Student: The target is a DUF1795 domain-containing protein from Verrucomicrobiota: MKTNLLRRSTPAFFFALLVGGFGFALSSTAQPPPPGNEVAASLAGATVVDYKKLLPLLPEPPSDWKAEEAEGATEEMGDAQLSSVHRDFQKGEGDAAPTTSISILDSAANPEYVESTQAAWAFTETTSDGYTKPVTVEGMPGFETFENEGKHGTLWLLVAKRYFLQIETTGQDASELQTWLKKIDLKKLAEIK

The starting design is a 63-residue minibinder: SRDYWILKILPDLLKLVLHLRKKVGDDEEVEKEFEINNSFTKKWAEAAGDEELLEILDFMKKN

A model of the two together, with the target as the first chain:
Amino acid sequence: MKTNLLRRSTPAFFFALLVGGFGFALSSTAQPPPPGNEVAASLAGATVVDYKKLLPLLPEPPSDWKAEEAEGATEEMGDAQLSSVHRDFQKGEGDAAPTTSISILDSAANPEYVESTQAAWAFTETTSDGYTKPVTVEGMPGFETFENEGKHGTLWLLVAKRYFLQIETTGQDASELQTWLKKIDLKKLAEIK
Amino acid sequence: SRDYWILKILPDLLKLVLHLRKKVGDDEEVEKEFEINNSFTKKWAEAAGDEELLEILDFMKKN
Repeated sequence: MKTNLLRRSTPAFFFALLVGGFGFALSSTAQPPPPGNEVAASLAGATVVDYKKLLPLLPEPPSDWKAEEAEGATEEMGDAQLSSVHRDFQKGEGDAAPTTSISILDSAANPEYVESTQAAWAFTETTSDGYTKPVTVEGMPGFETFENEGKHGTLWLLVAKRYFLQIETTGQDASELQTWLKKIDLKKLAEIK
Repeated sequence: SRDYWILKILPDLLKLVLHLRKKVGDDEEVEKEFEINNSFTKKWAEAAGDEELLEILDFMKKN
């Protein structure tokens, strides 16, 4: 079981709140949804797709890159449901090696969460340290951040009003966020239900 | 390996809401959006028994 090449964390507690760097997502609790709590109304949320339908959207590593095995889960917690997939990529070895993470989250069961989360994608900021800005990709709303130190980039995209796509990069220029995004078939993702 | 990516993605999205909250200041709608996101993330952190994330979520709520 290989765990350490893509899981080295550099915990700076204060900066970890701004950049993120934890990943423990596997304590699935087996909590079936309550009977009768239901999805008769489309506004109350839709059923998430099985994560196995999302796994094929995660790209294979480019030349000179390695990737961890893609992972996913479909999980429920009371009235909250999420399906998710994730894959980590690294170019070469060592602490300074460039990395990329790609995640897809199906939040269709939680429309209030989708709306409140996307509403935050409205501000633009540019400083000597980097930037944050809204973007639009193929008509879909997104949000891009980049920190000059460490060349740390994040691209969010909301696909079909339900899928949060995240691309996170380290040690790469900001333009590489779009390069990675182009490896993902967004039309195919938008059609999965 | 044990990769709990949901517990990475949800806090990452919450950070964006937190950044908006800090930029706008006292805004009732932004506070509501933050509370929705923080509470949602907390449900998953509690289910996973992730005490470190729970501490981070409490810090974010206070700041």

What does the site look like?

Tutor: Binder helix 1 lies across target strands bearing Phe143, Trp156 and Phe164, with acidic residues such as Glu75 and Glu168 nearby. Binder helix 2 meets the target's Met77, Leu82 and the helix around Tyr113. All structures and changes in binding here are computed, not measured.

Student: How does I36T look for binding?

Tutor: Poor; predicted binding deteriorates sharply. Ile36, in binder helix 2, rests against the target's Glu112 and Ser116, whereas the mutant cannot be placed reliably. Threonine is smaller, more polar and less suited to a helix, so it may weaken both the packing and the helix behind it.

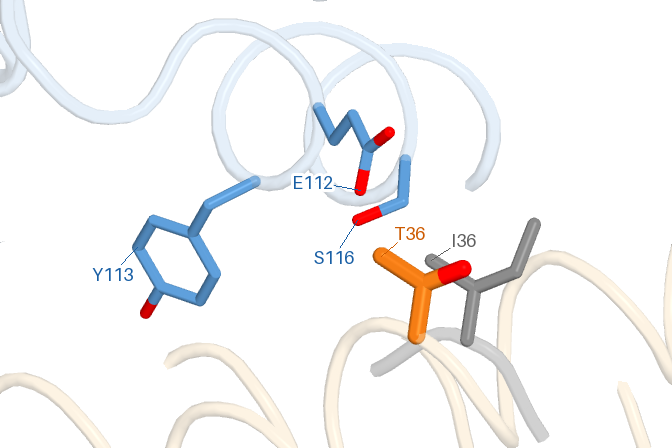
I36T, with the old side chain gray, the new one orange, and target Glu112, Tyr113 and Ser116 blue. Dashes in these pictures mark polar contacts in a single prediction; the text goes by what most predictions agree on, which may be fewer bonds.

Student: After L18Y, does the binder attach better?

Tutor: Yes, it is predicted to attach far better, and this mutant becomes the current lead. Neither leucine nor tyrosine at this helix 1 position keeps a steady hold on the target. The binder shifts, and its Lys15 leaves target Leu17, but the contacts don't explain the gain.

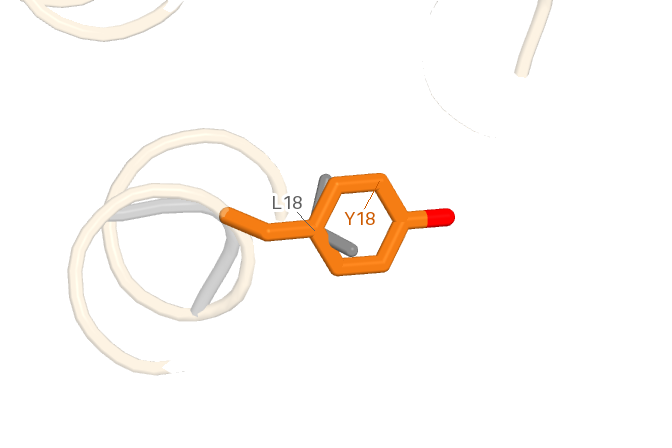
L18Y, with the old binder laid onto the new pose and no target residue near enough to draw.

Student: Does binding go down with L16E?

Tutor: Yes, computed binding drops steeply. Binder Leu16 lies against the target's Phe143 and Trp156, and with glutamate no convincing arrangement emerges. Burying a charge against those aromatic rings probably costs too much.

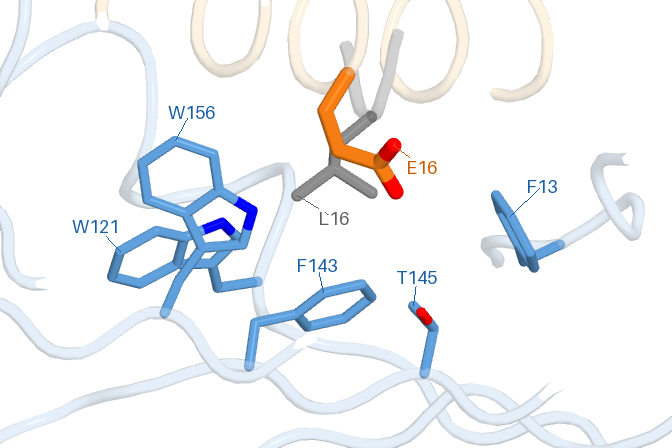
L16E among target Trp121, Phe143 and Trp156.

Student: Would I9Q bind less well than the current lead?

Tutor: Yes, much less well in the prediction. Binder Ile9 fits against target Ser103, Leu105 and Trp156. Glutamine hydrogen-bonds to target Ser84 and Ser103 but gives up the leucine and tryptophan, while binder Trp5 loses its hydrogen bond to target Glu71. The new polar bonds apparently cannot replace the hydrophobic packing.

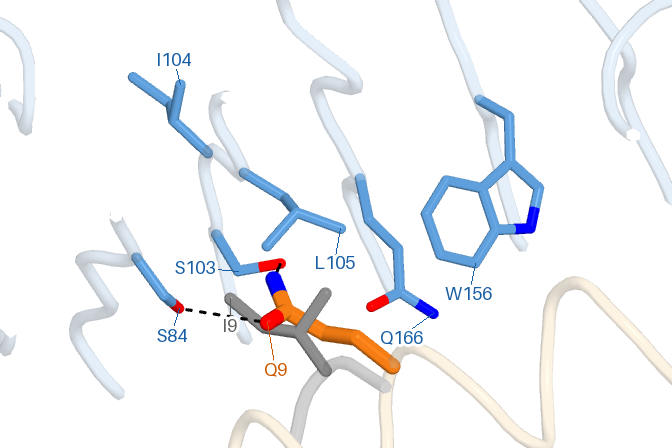
I9Q with target Ser84, Ser103, Leu105 and Trp156.

Student: Should I prioritize L7E when choosing binders to make?

Tutor: No, deprioritize it; expected binding falls a long way. Binder Leu7 has no lasting target contact, yet the mutant lacks a dependable pose. The leucine may support the binder's own fold in a way a charged residue cannot, though the contacts leave this open.

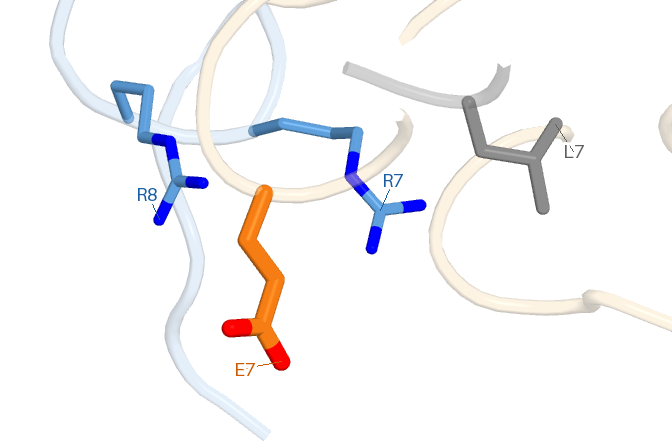
L7E laid onto the earlier design's pose, near target Arg7 and Arg8.

Student: Is P11F likely to gain or lose affinity?

Tutor: It is predicted to gain, so it joins L18Y in the current lead. Neither residue engages the target steadily. As the binder resettles, its Arg2 forms a salt bridge with target Glu75 and its Tyr4 meets target Leu5, although other contacts go, including binder Asn37's hydrogen bond to target Thr117. Proline interrupts helical hydrogen bonding, so replacing it may make helix 1 more regular.

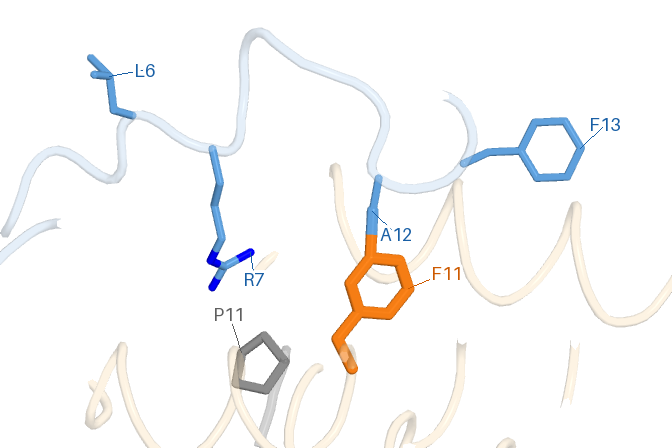
P11F near target Leu6, Arg7, Ala12 and Phe13.

Student: How does D3Y look?

Tutor: Promising: modelled binding improves, and the substitution is carried forward. Binder Asp3 only grazes target Glu75, whereas tyrosine lies against it. The benefit may come from added packing, from removing a negative charge beside an acidic residue, or both.

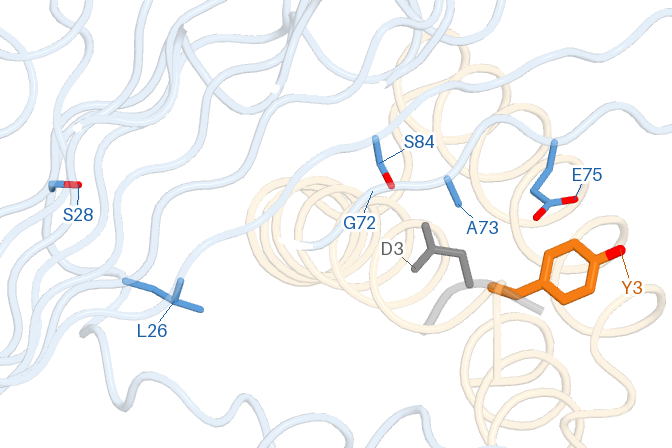
D3Y beside target Ala73, Glu75 and Ser84.

Student: Does the binder attach better after D50N?

Tutor: No, it is expected to attach about as before, so the current lead stands. This binder loop position has no regular target partner as aspartate or asparagine. Binder Phe11 picks up target Leu18, without evident benefit.

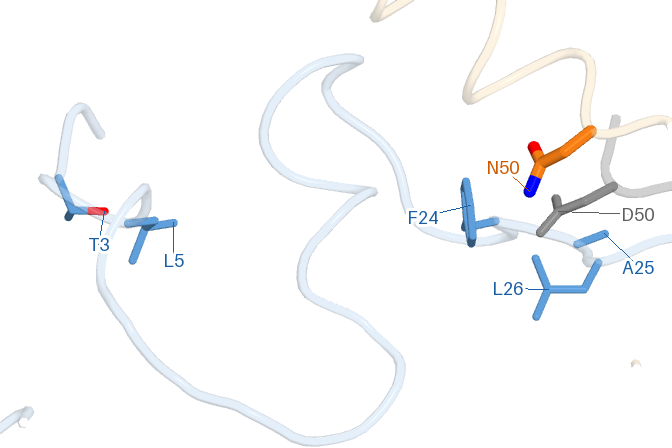
D50N with target Leu5, Phe24 and Leu26.

Student: With F40L, does binding go down?

Tutor: Yes, predicted binding goes down. Phe40, in binder helix 2, touches target Leu82, Asn110 and Tyr113. Leucine keeps the latter two but misses Leu82. The larger ring seems to span this patch better, even though the mutant gains contacts elsewhere, such as binder Leu13 with target Tyr113.

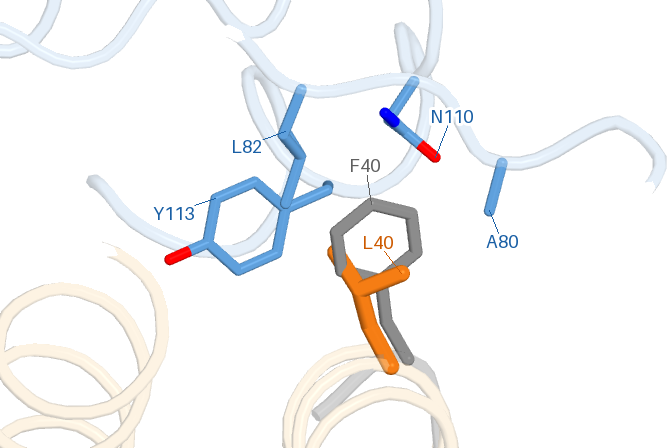
F40L with target Ala80, Leu82, Asn110 and Tyr113.

Student: Would D12S bind less well than the current lead?

Tutor: Yes, it is computed to bind less well. Binder Asp12 leans on target Trp156 and hydrogen-bonds to target Gln166, despite sitting near the target's negative Glu168. Serine keeps the tryptophan contact but loses the hydrogen bond, and binder Lys8 loses its salt bridge to that glutamate. These losses probably outweigh any relief from repulsion.

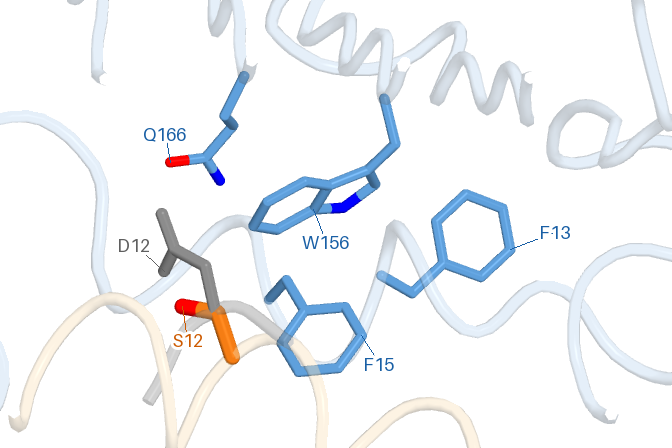
D12S beside target Trp156 and Gln166.

Student: Should I prioritize H19Q?

Tutor: There is no particular reason to; predicted binding is unchanged. Binder His19 touches target Phe22, while glutamine touches target Leu17 instead, which looks like an even trade. The current lead keeps histidine.

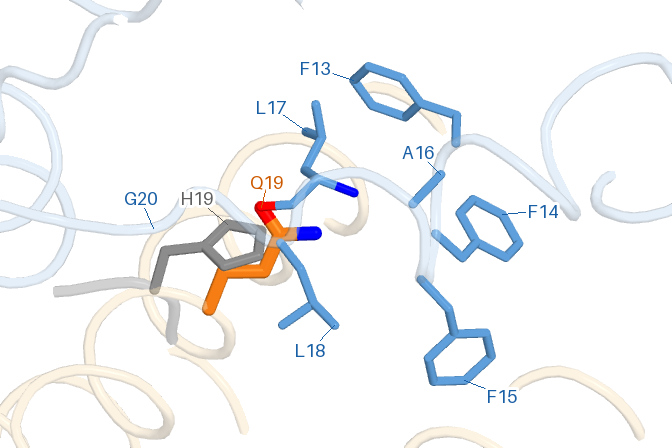
H19Q near target Phe15, Leu17 and Leu18.

Student: Is E33M likely to gain or lose affinity?

Tutor: Likely neither; modelled affinity holds, and the substitution is left out. Binder Glu33 meets target Ser116, and methionine also reaches target Ala119. Meanwhile binder Leu20 leaves that alanine and other contacts rearrange, so gains and losses may cancel.

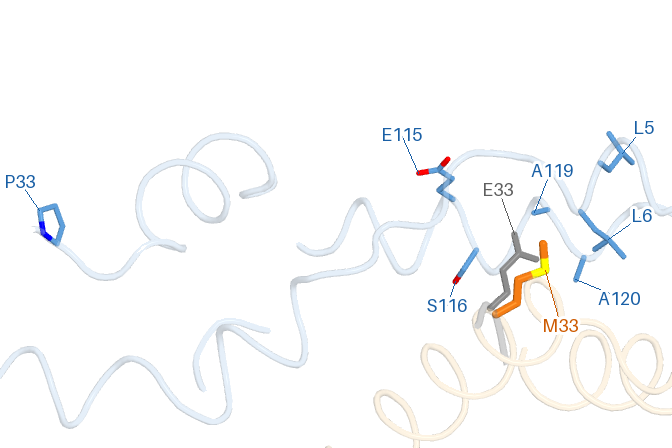
E33M with target Ser116, Ala119 and Ala120.

Student: How does K23R look for binding?

Tutor: Unremarkable, with computed binding unchanged, so the binder keeps Lys23. Both side chains form a salt bridge with target Glu125. Arginine also lies against target Phe123, but that seems to add little to the shared charge pairing.

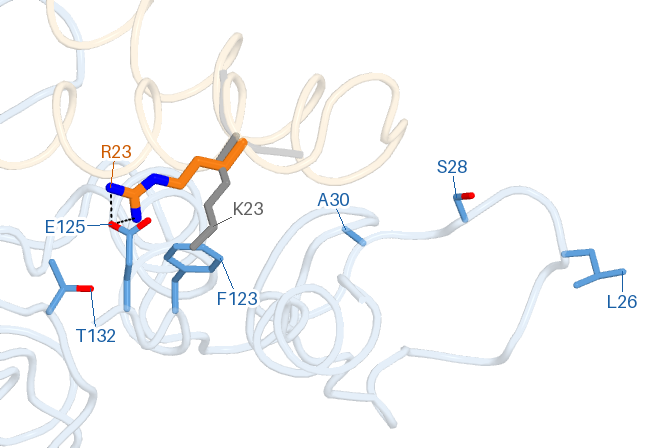
K23R beside target Phe123 and Glu125.

Student: Does E52M make the binder attach better?

Tutor: No, the prediction is about as before, and the current lead stays. Neither side chain at this position in binder helix 3 makes persistent contact with the target. Elsewhere binder Val17 regains target Ala120 while binder Leu13 loses target Trp121, among other exchanges with no apparent net effect.

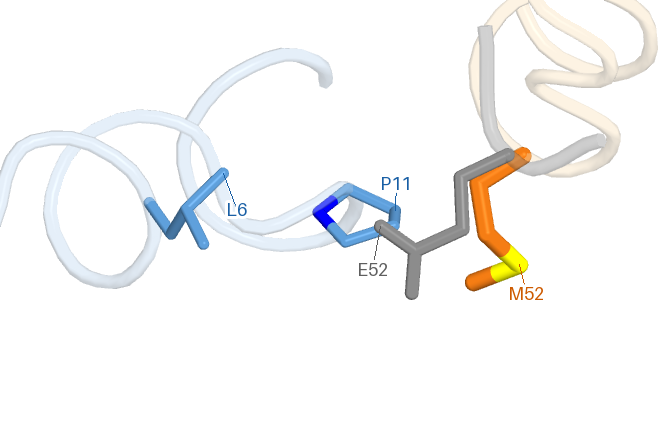
E52M with target Leu6 and Pro11.

Student: Does binding go down after D27L?

Tutor: No, it is expected to stay level, and the substitution is not kept. This binder loop residue has no stable target contact as either aspartate or leucine, so the added hydrophobic surface presumably finds no partner.

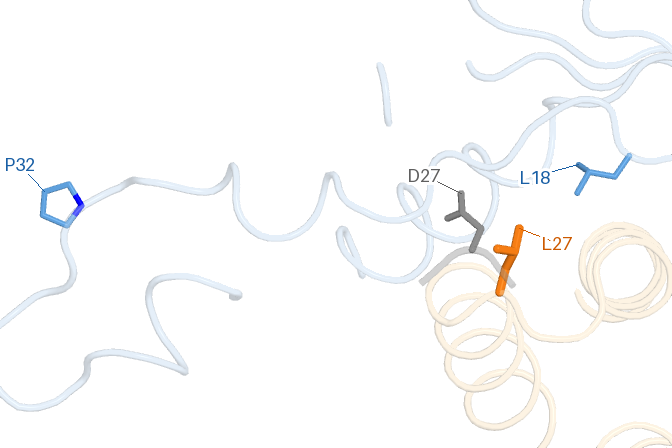
D27L with target Leu18 and Pro32.

Student: Which design ranks best overall?

Tutor: The one carrying D3Y, P11F and L18Y, which has a confidently modelled interface and is predicted to bind far better than the start: SRYYWILKILFDLLKLVYHLRKKVGDDEEVEKEFEINNSFTKKWAEAAGDEELLEILDFMKKN

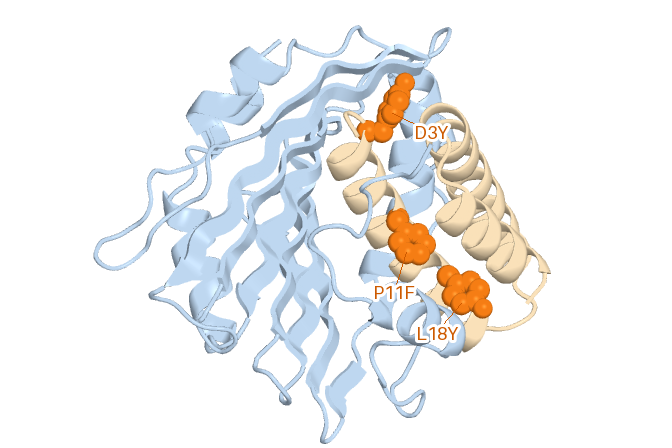
The final complex, with the target pale blue, the binder pale orange, and the D3Y, P11F and L18Y side chains as orange spheres.

Student: What does this target want from a binder?

Tutor: The predictions favor hydrophobic side chains at binder positions 9 and 16, around target Trp156, with isoleucine at 36 and a phenylalanine ring at 40 along the target's helix. Binder Leu13 and Trp44 also pack broadly, though no mutant tests them.

Among polar contacts, they favor binder Asp12 reaching target Gln166, and accept lysine or arginine at binder position 23 opposite target Glu125. Beside target Glu75, they prefer tyrosine to aspartate at binder position 3. They also favor the binder's Leu7, Phe11 and Tyr18, which may act through its shape, since none holds the target directly.

They argue against glutamate at binder positions 7 and 16, glutamine at 9, threonine at 36, proline at 11, and the smaller side chains tried at 12 and 40. The substitutions at binder positions 19, 27, 33, 50 and 52 make little predicted difference.